Engineer: What surface does this nanobody cover on its target, a DUF4376 domain-containing protein from Butyricicoccus pullicaecorum?

Target: MIYAKIVDSVCINAAVFDDEATAIDFGYPVLLPDGYGIGDLYDGENWSHAPAPEPEPVDLAVVQQARQTENKAALAEWLAAHPLLWTDGKLYGVTEEDQQEMALNLMQYQVAVQAGQPAVLEWHAQKESCRTFEQQEYVSLSLAIADYVYPYLRYQESVKEAIYQAQTAEEVANVKIDYASVGS

Starting binder: QVKLEESGGGSVQAGGSLRLSCAASGHTIELSLVGWFRQVPGKEREGVARILVILDLKWYADSVRDRFTISQDNAKNTVYLQMNSLKLEDTAIYYCTLRPFLLSFDSGGKRVWGQGTQVTVSS

Analyst: A mostly helical surface, with hydrophobic patches bordered by charges. The binder's CDR2 lies around target Leu106 and Val139, while CDR3 reaches from Leu143 to Leu75 and Lys160. Numbering is sequential along each chain. All structures and binding outcomes here are computed predictions, not measurements.

Engineer: Does changing binder leucine 55 to glycine and phenylalanine 101 to histidine tighten the hold?

Analyst: Seemingly not; the predicted grip loosens greatly, and no reliable pose emerges. Both original side chains touch target Leu106, so shrinking one and making the other polar probably strips a hydrophobic patch.

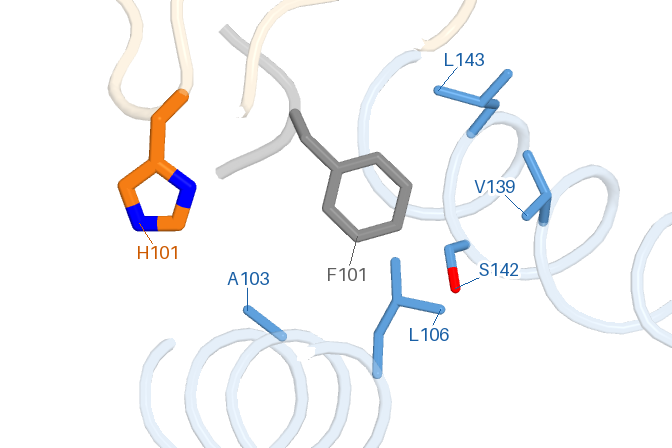
Phenylalanine 101 to histidine on the earlier pose near target Leu106 and Leu143, with old side chains gray, new ones orange and target residues blue. Here and below, any dashes link polar atoms that lie close in one sampled model; the discussion ignores those that don't recur across predictions.

Engineer: Is phenylalanine 105 to leucine, with aspartate 106 to glycine, bad news?

Analyst: Yes, very bad for predicted binding. The model cannot place this mutant confidently. It gives up a ring nestled among target Leu75, Leu79, Val149 and Leu153, and an aspartate whose backbone bonds to target Lys160.

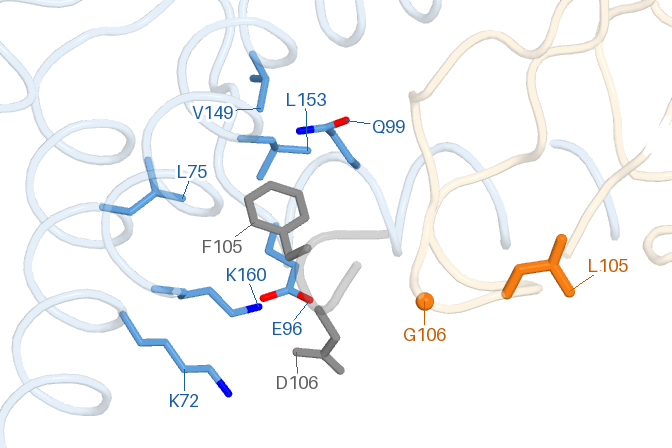
Phenylalanine 105 to leucine and aspartate 106 to glycine on the earlier pose, near target Leu75, Leu153 and Lys160.

Engineer: Is binding preserved, improved or reduced by leucine 103 to tryptophan and serine 104 to alanine?

Analyst: Greatly improved, in the prediction, making this the current lead. Tryptophan keeps leucine's contacts with target Ala146, Tyr150 and Leu153, and adds hydrogen bonds to Gln99 and the Ala146 backbone. A large ring with a hydrogen-bond donor plausibly suits this spot, though the alanine, which only grazes the target, may contribute.

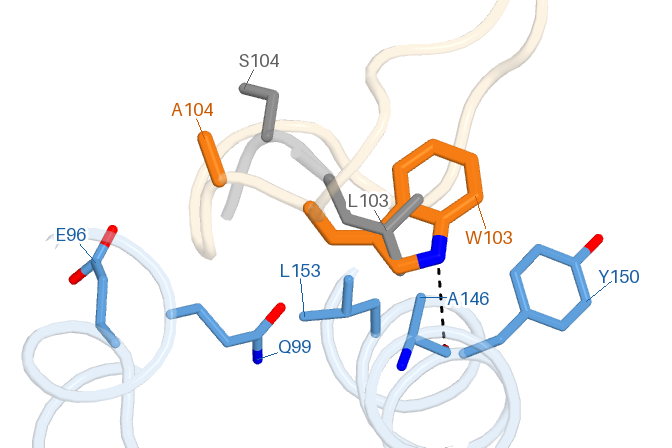
Leucine 103 to tryptophan and serine 104 to alanine, near target Gln99, Ala146 and Tyr150.

Engineer: Do arginine 99 to glutamine and leucine 102 to phenylalanine strengthen the grip?

Analyst: Seemingly not; it is predicted to be much weaker. Glutamine loses arginine's light touch near target Asp147, and the new ring lacks leucine's contacts with target Met102 and Ser142. Either could be responsible.

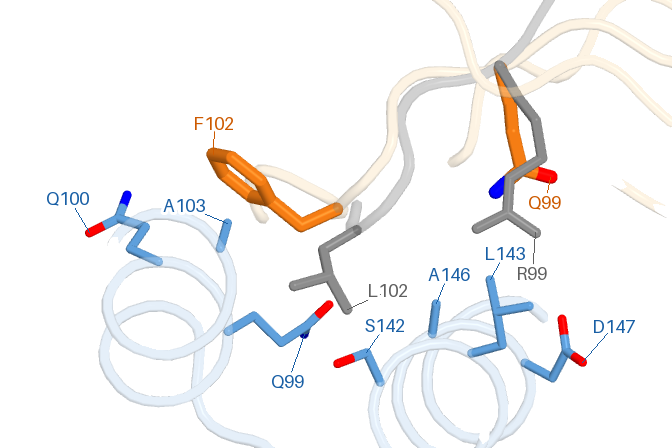
Arginine 99 to glutamine and leucine 102 to phenylalanine, near target Ala103 and Asp147.

Engineer: Do aspartate 106 to leucine and glycine 109 to serine hurt?

Analyst: Yes, predicted binding falls sharply. Neither new residue makes steady contact, and the pose shifts, drawing binder Phe101 off target Leu106, Val139 and Ser142. The originals only brush the target, so loop shape may be involved.

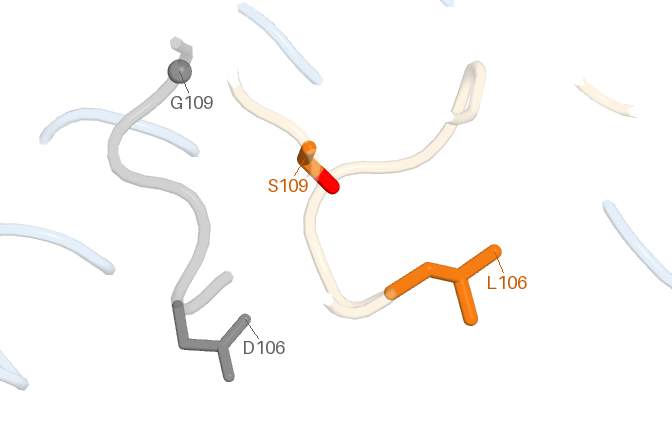
Aspartate 106 to leucine and glycine 109 to serine, with the old binder laid onto the new pose.

Engineer: Which way does binding go with leucine 102 to phenylalanine and lysine 110 to phenylalanine?

Analyst: It is predicted to improve, and this becomes the current lead. The ring at 102 now lies against target Met102, Ala103, Leu106 and Ser142, a largely nonpolar site. Binder position 110 gives up its salt bridge to target Glu157 and has no steady contact, while binder Asp106 gains one to target Lys72. The earlier loss with phenylalanine 102 evidently depends on context.

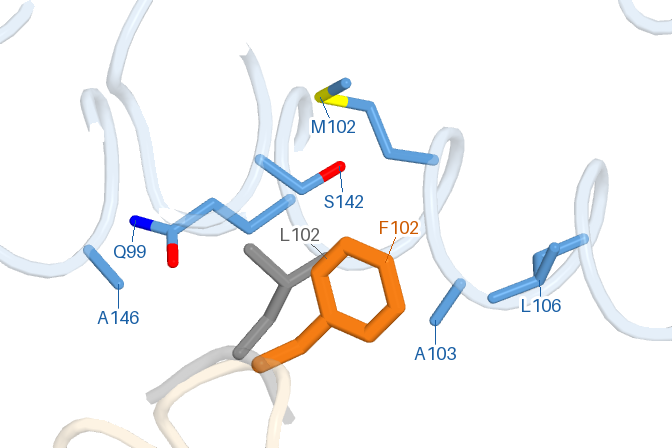
Leucine 102 to phenylalanine, near target Met102, Ala103 and Leu106.

Engineer: Does the mutant with phenylalanine 105 to leucine and serine 107 to glycine hold tighter?

Analyst: Seemingly not; the modelled hold is far looser. Leucine leaves the ring's hydrophobic pocket for target Ala103, and binder Asp106 loses both lysine partners. The smaller side chain may fill the pocket poorly, or glycine may slacken the loop.

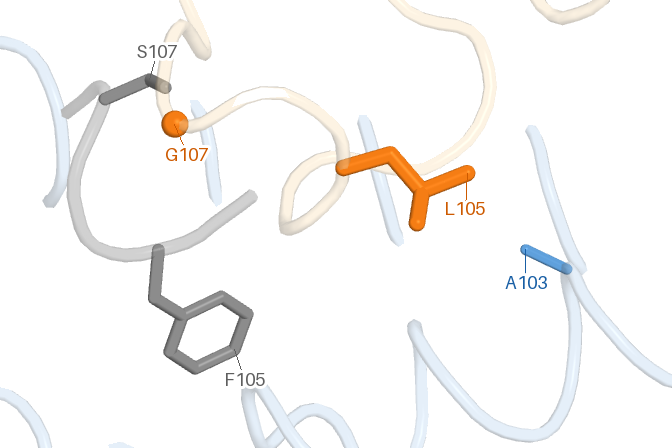
Phenylalanine 105 to leucine and serine 107 to glycine near target Ala103, with the old binder laid onto the new pose.

Engineer: Are phenylalanine 105 to arginine and aspartate 106 to asparagine bad news?

Analyst: Yes, a large predicted loss, with no trustworthy pose. Arginine brings charge to a position that sat among leucines, and asparagine removes the charge that paired with target Lys72.

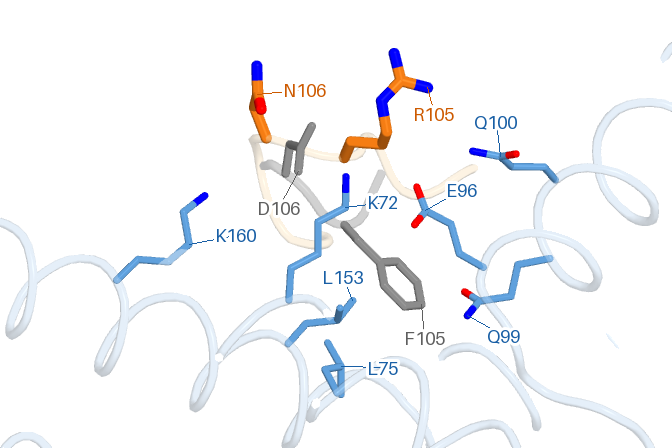
Phenylalanine 105 to arginine and aspartate 106 to asparagine, near target Lys72, Leu75 and Leu153.

Engineer: How does binding fare after phenylalanine 102 to tyrosine and glycine 108 to leucine?

Analyst: It is greatly reduced in the model. Tyrosine moves from target Met102 and Leu106 toward Gln99 and Gln100, perhaps because its hydroxyl prefers polar company. Leucine loses glycine's backbone bond to target Arg154.

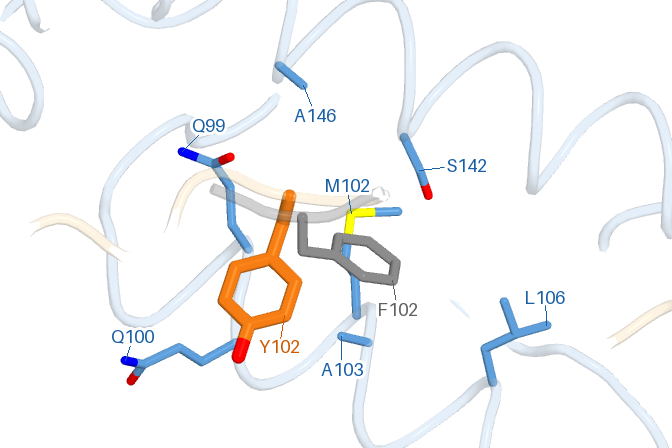
Phenylalanine 102 to tyrosine, near target Gln99, Gln100 and Met102.

Engineer: Is the grip firmer with leucine 52 to isoleucine and glycine 109 to serine?

Analyst: Seemingly not; the predicted grip is far weaker. Isoleucine sits more snugly on target Val139, but serine loses glycine's faint contacts, and CDR3 drops backbone bonds to target Glu96 and Lys160. One better contact apparently cannot compensate.

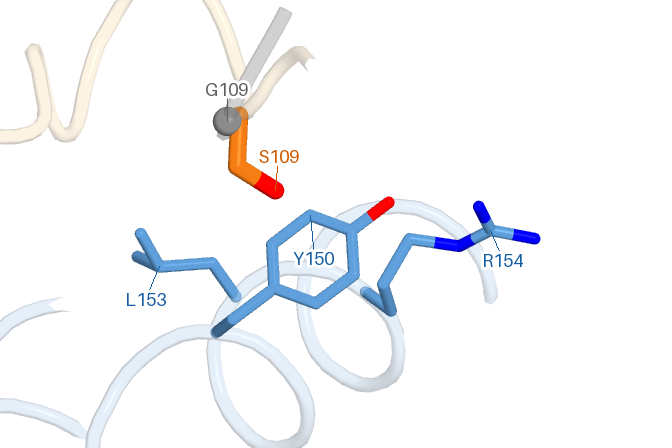
Glycine 109 to serine, near target Tyr150, Leu153 and Arg154.

Engineer: Is there harm in isoleucine 54 to phenylalanine with glycine 109 to leucine?

Analyst: Yes, predicted binding declines. The ring keeps isoleucine's contacts with target Leu106, Met107 and Gln110, but the backbone bond to Gln110 disappears. The leucine finds no steady partner.

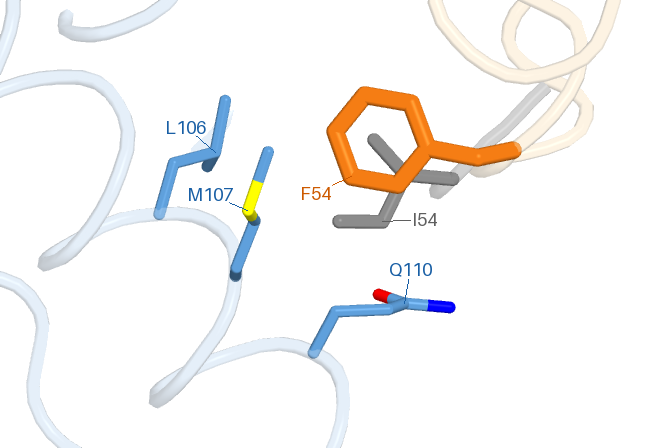
Isoleucine 54 to phenylalanine, near target Leu106, Met107 and Gln110.

Engineer: Do arginine 99 to lysine and glycine 108 to phenylalanine preserve, improve or reduce binding?

Analyst: They are predicted to reduce it. Lysine only skims target Asp147, and the backbone bond from position 108 to target Arg154 goes again. Glycine may allow a turn that bulkier residues resist.

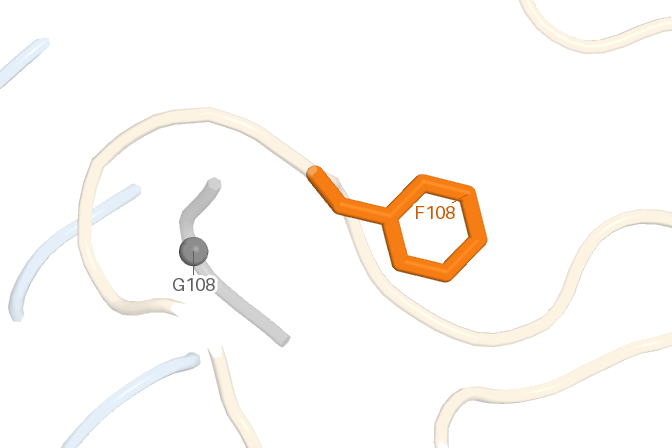
Glycine 108 to phenylalanine, with the old binder laid onto the new pose.

Engineer: Do aspartate 106 to tyrosine and serine 107 to arginine tighten the hold?

Analyst: Seemingly not; modelled binding is far poorer and the pose uncertain. Trading a negative charge for a positive one plausibly suits target Lys72 and Lys160 badly.

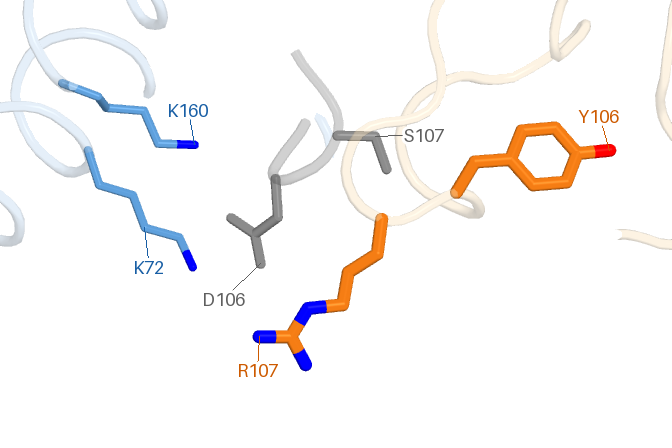
Aspartate 106 to tyrosine and serine 107 to arginine on the earlier pose, near target Lys72 and Lys160.

Engineer: Is phenylalanine 101 to leucine, with glycine 109 to phenylalanine, bad news?

Analyst: No, it's good news for predicted binding, and this mutant becomes the current lead. Leucine keeps target Ser142 and Leu143 but lets go of Leu106 and Val139, while Phe109 makes no steady contact. Those contacts don't explain the gain. Elsewhere, binder Leu33 meets target Leu143 and binder Arg99 pairs with target Asp147, which may help.

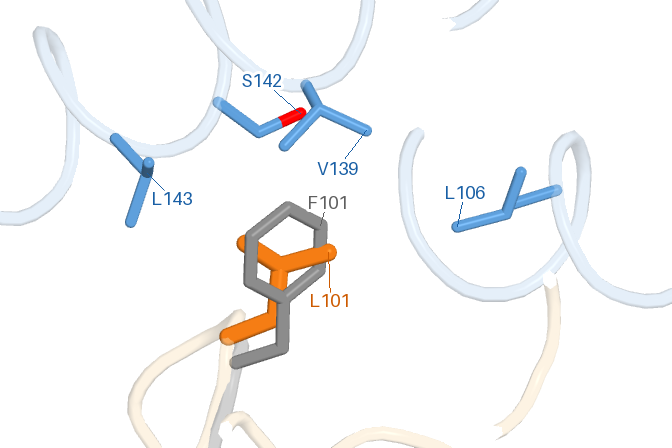
Phenylalanine 101 to leucine, near target Leu106, Val139, Ser142 and Leu143.

Engineer: What happens to binding with leucine 33 to arginine and isoleucine 54 to methionine?

Analyst: The prediction is a steep reduction, without a dependable pose. Arginine puts charge where leucine met target Leu143, and flexible methionine may fit target Leu106 and Met107 less well than isoleucine.

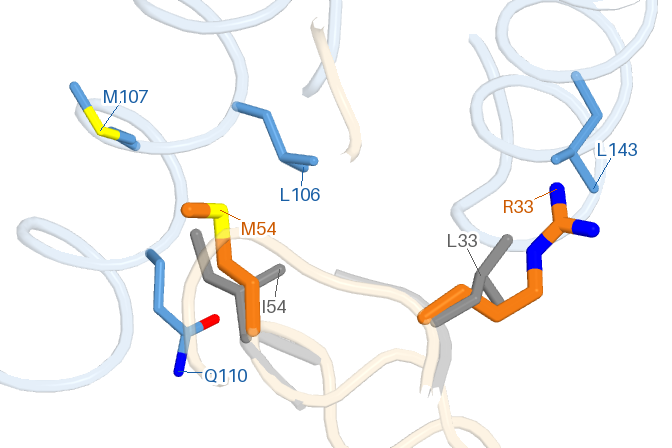
Leucine 33 to arginine and isoleucine 54 to methionine on the earlier pose, near target Leu106, Met107 and Leu143.

Engineer: Does the binder cling better with leucine 33 to threonine and aspartate 106 to leucine?

Analyst: Seemingly not; the computed grip loosens greatly. The contacts with target Leu143, Lys72 and Lys160 vanish, as does binder Trp103's bond to target Ala146. Threonine is probably too short, and leucine cannot form a salt bridge.

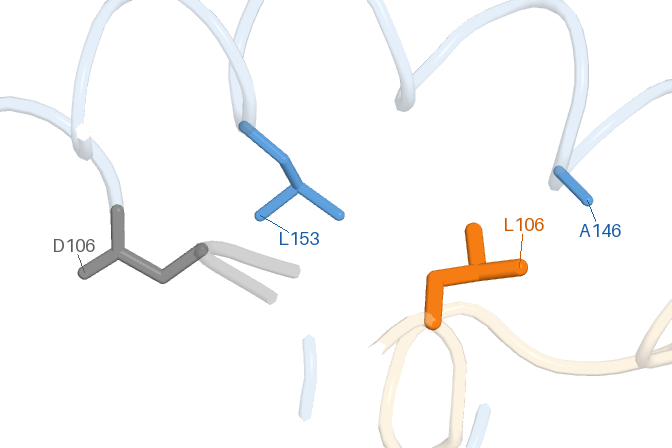
Aspartate 106 to leucine, with the old binder laid onto the new pose and target Ala146 and Leu153 drawn.

Engineer: Are leucine 101 to alanine and aspartate 106 to threonine damaging?

Analyst: Yes, severely so in the prediction, which settles on no clear pose. Alanine likely falls short of target Leu143, and threonine offers target Lys72 no charge.

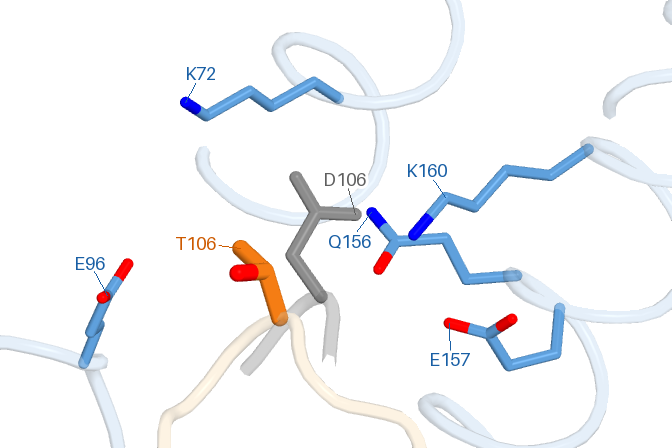
Aspartate 106 to threonine, near target Lys72 and Lys160.

Engineer: Which design is best overall?

Analyst: The current lead, carrying Leu101, Phe102, Trp103, Ala104, Phe109 and Phe110. It is predicted to bind far better than the start, with a confidently modelled interface.

Final binder: QVKLEESGGGSVQAGGSLRLSCAASGHTIELSLVGWFRQVPGKEREGVARILVILDLKWYADSVRDRFTISQDNAKNTVYLQMNSLKLEDTAIYYCTLRPLFWAFDSGFFRVWGQGTQVTVSS

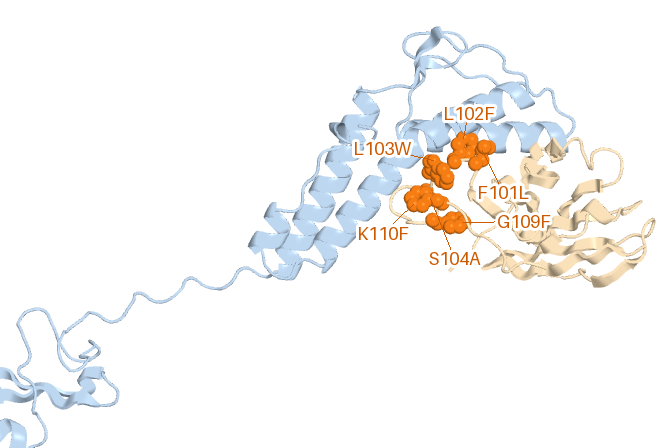
The final complex, with the target pale blue, the binder pale orange and changed side chains as orange spheres.

Engineer: What does this target want from a binder?

Analyst: The predictions favor a hydrophobic CDR3 with well-placed charges. That means leucine at 101 against target Leu143, phenylalanine at 102 on Met102, tryptophan at 103 beside Ala146 and Tyr150, and phenylalanine at 105 in the Leu75 pocket. Binder Phe110 ends up against target Tyr150 and Leu153. Binder Arg99 and Asp106 pair with target Asp147 and Lys72, while binder Leu33, Ile54 and Leu55 add aliphatic packing.

The predictions disfavor small or polar residues at those hydrophobic positions, bulk at Gly108, and losing Asp106. Because replacements come in pairs, each single-position preference remains an inference.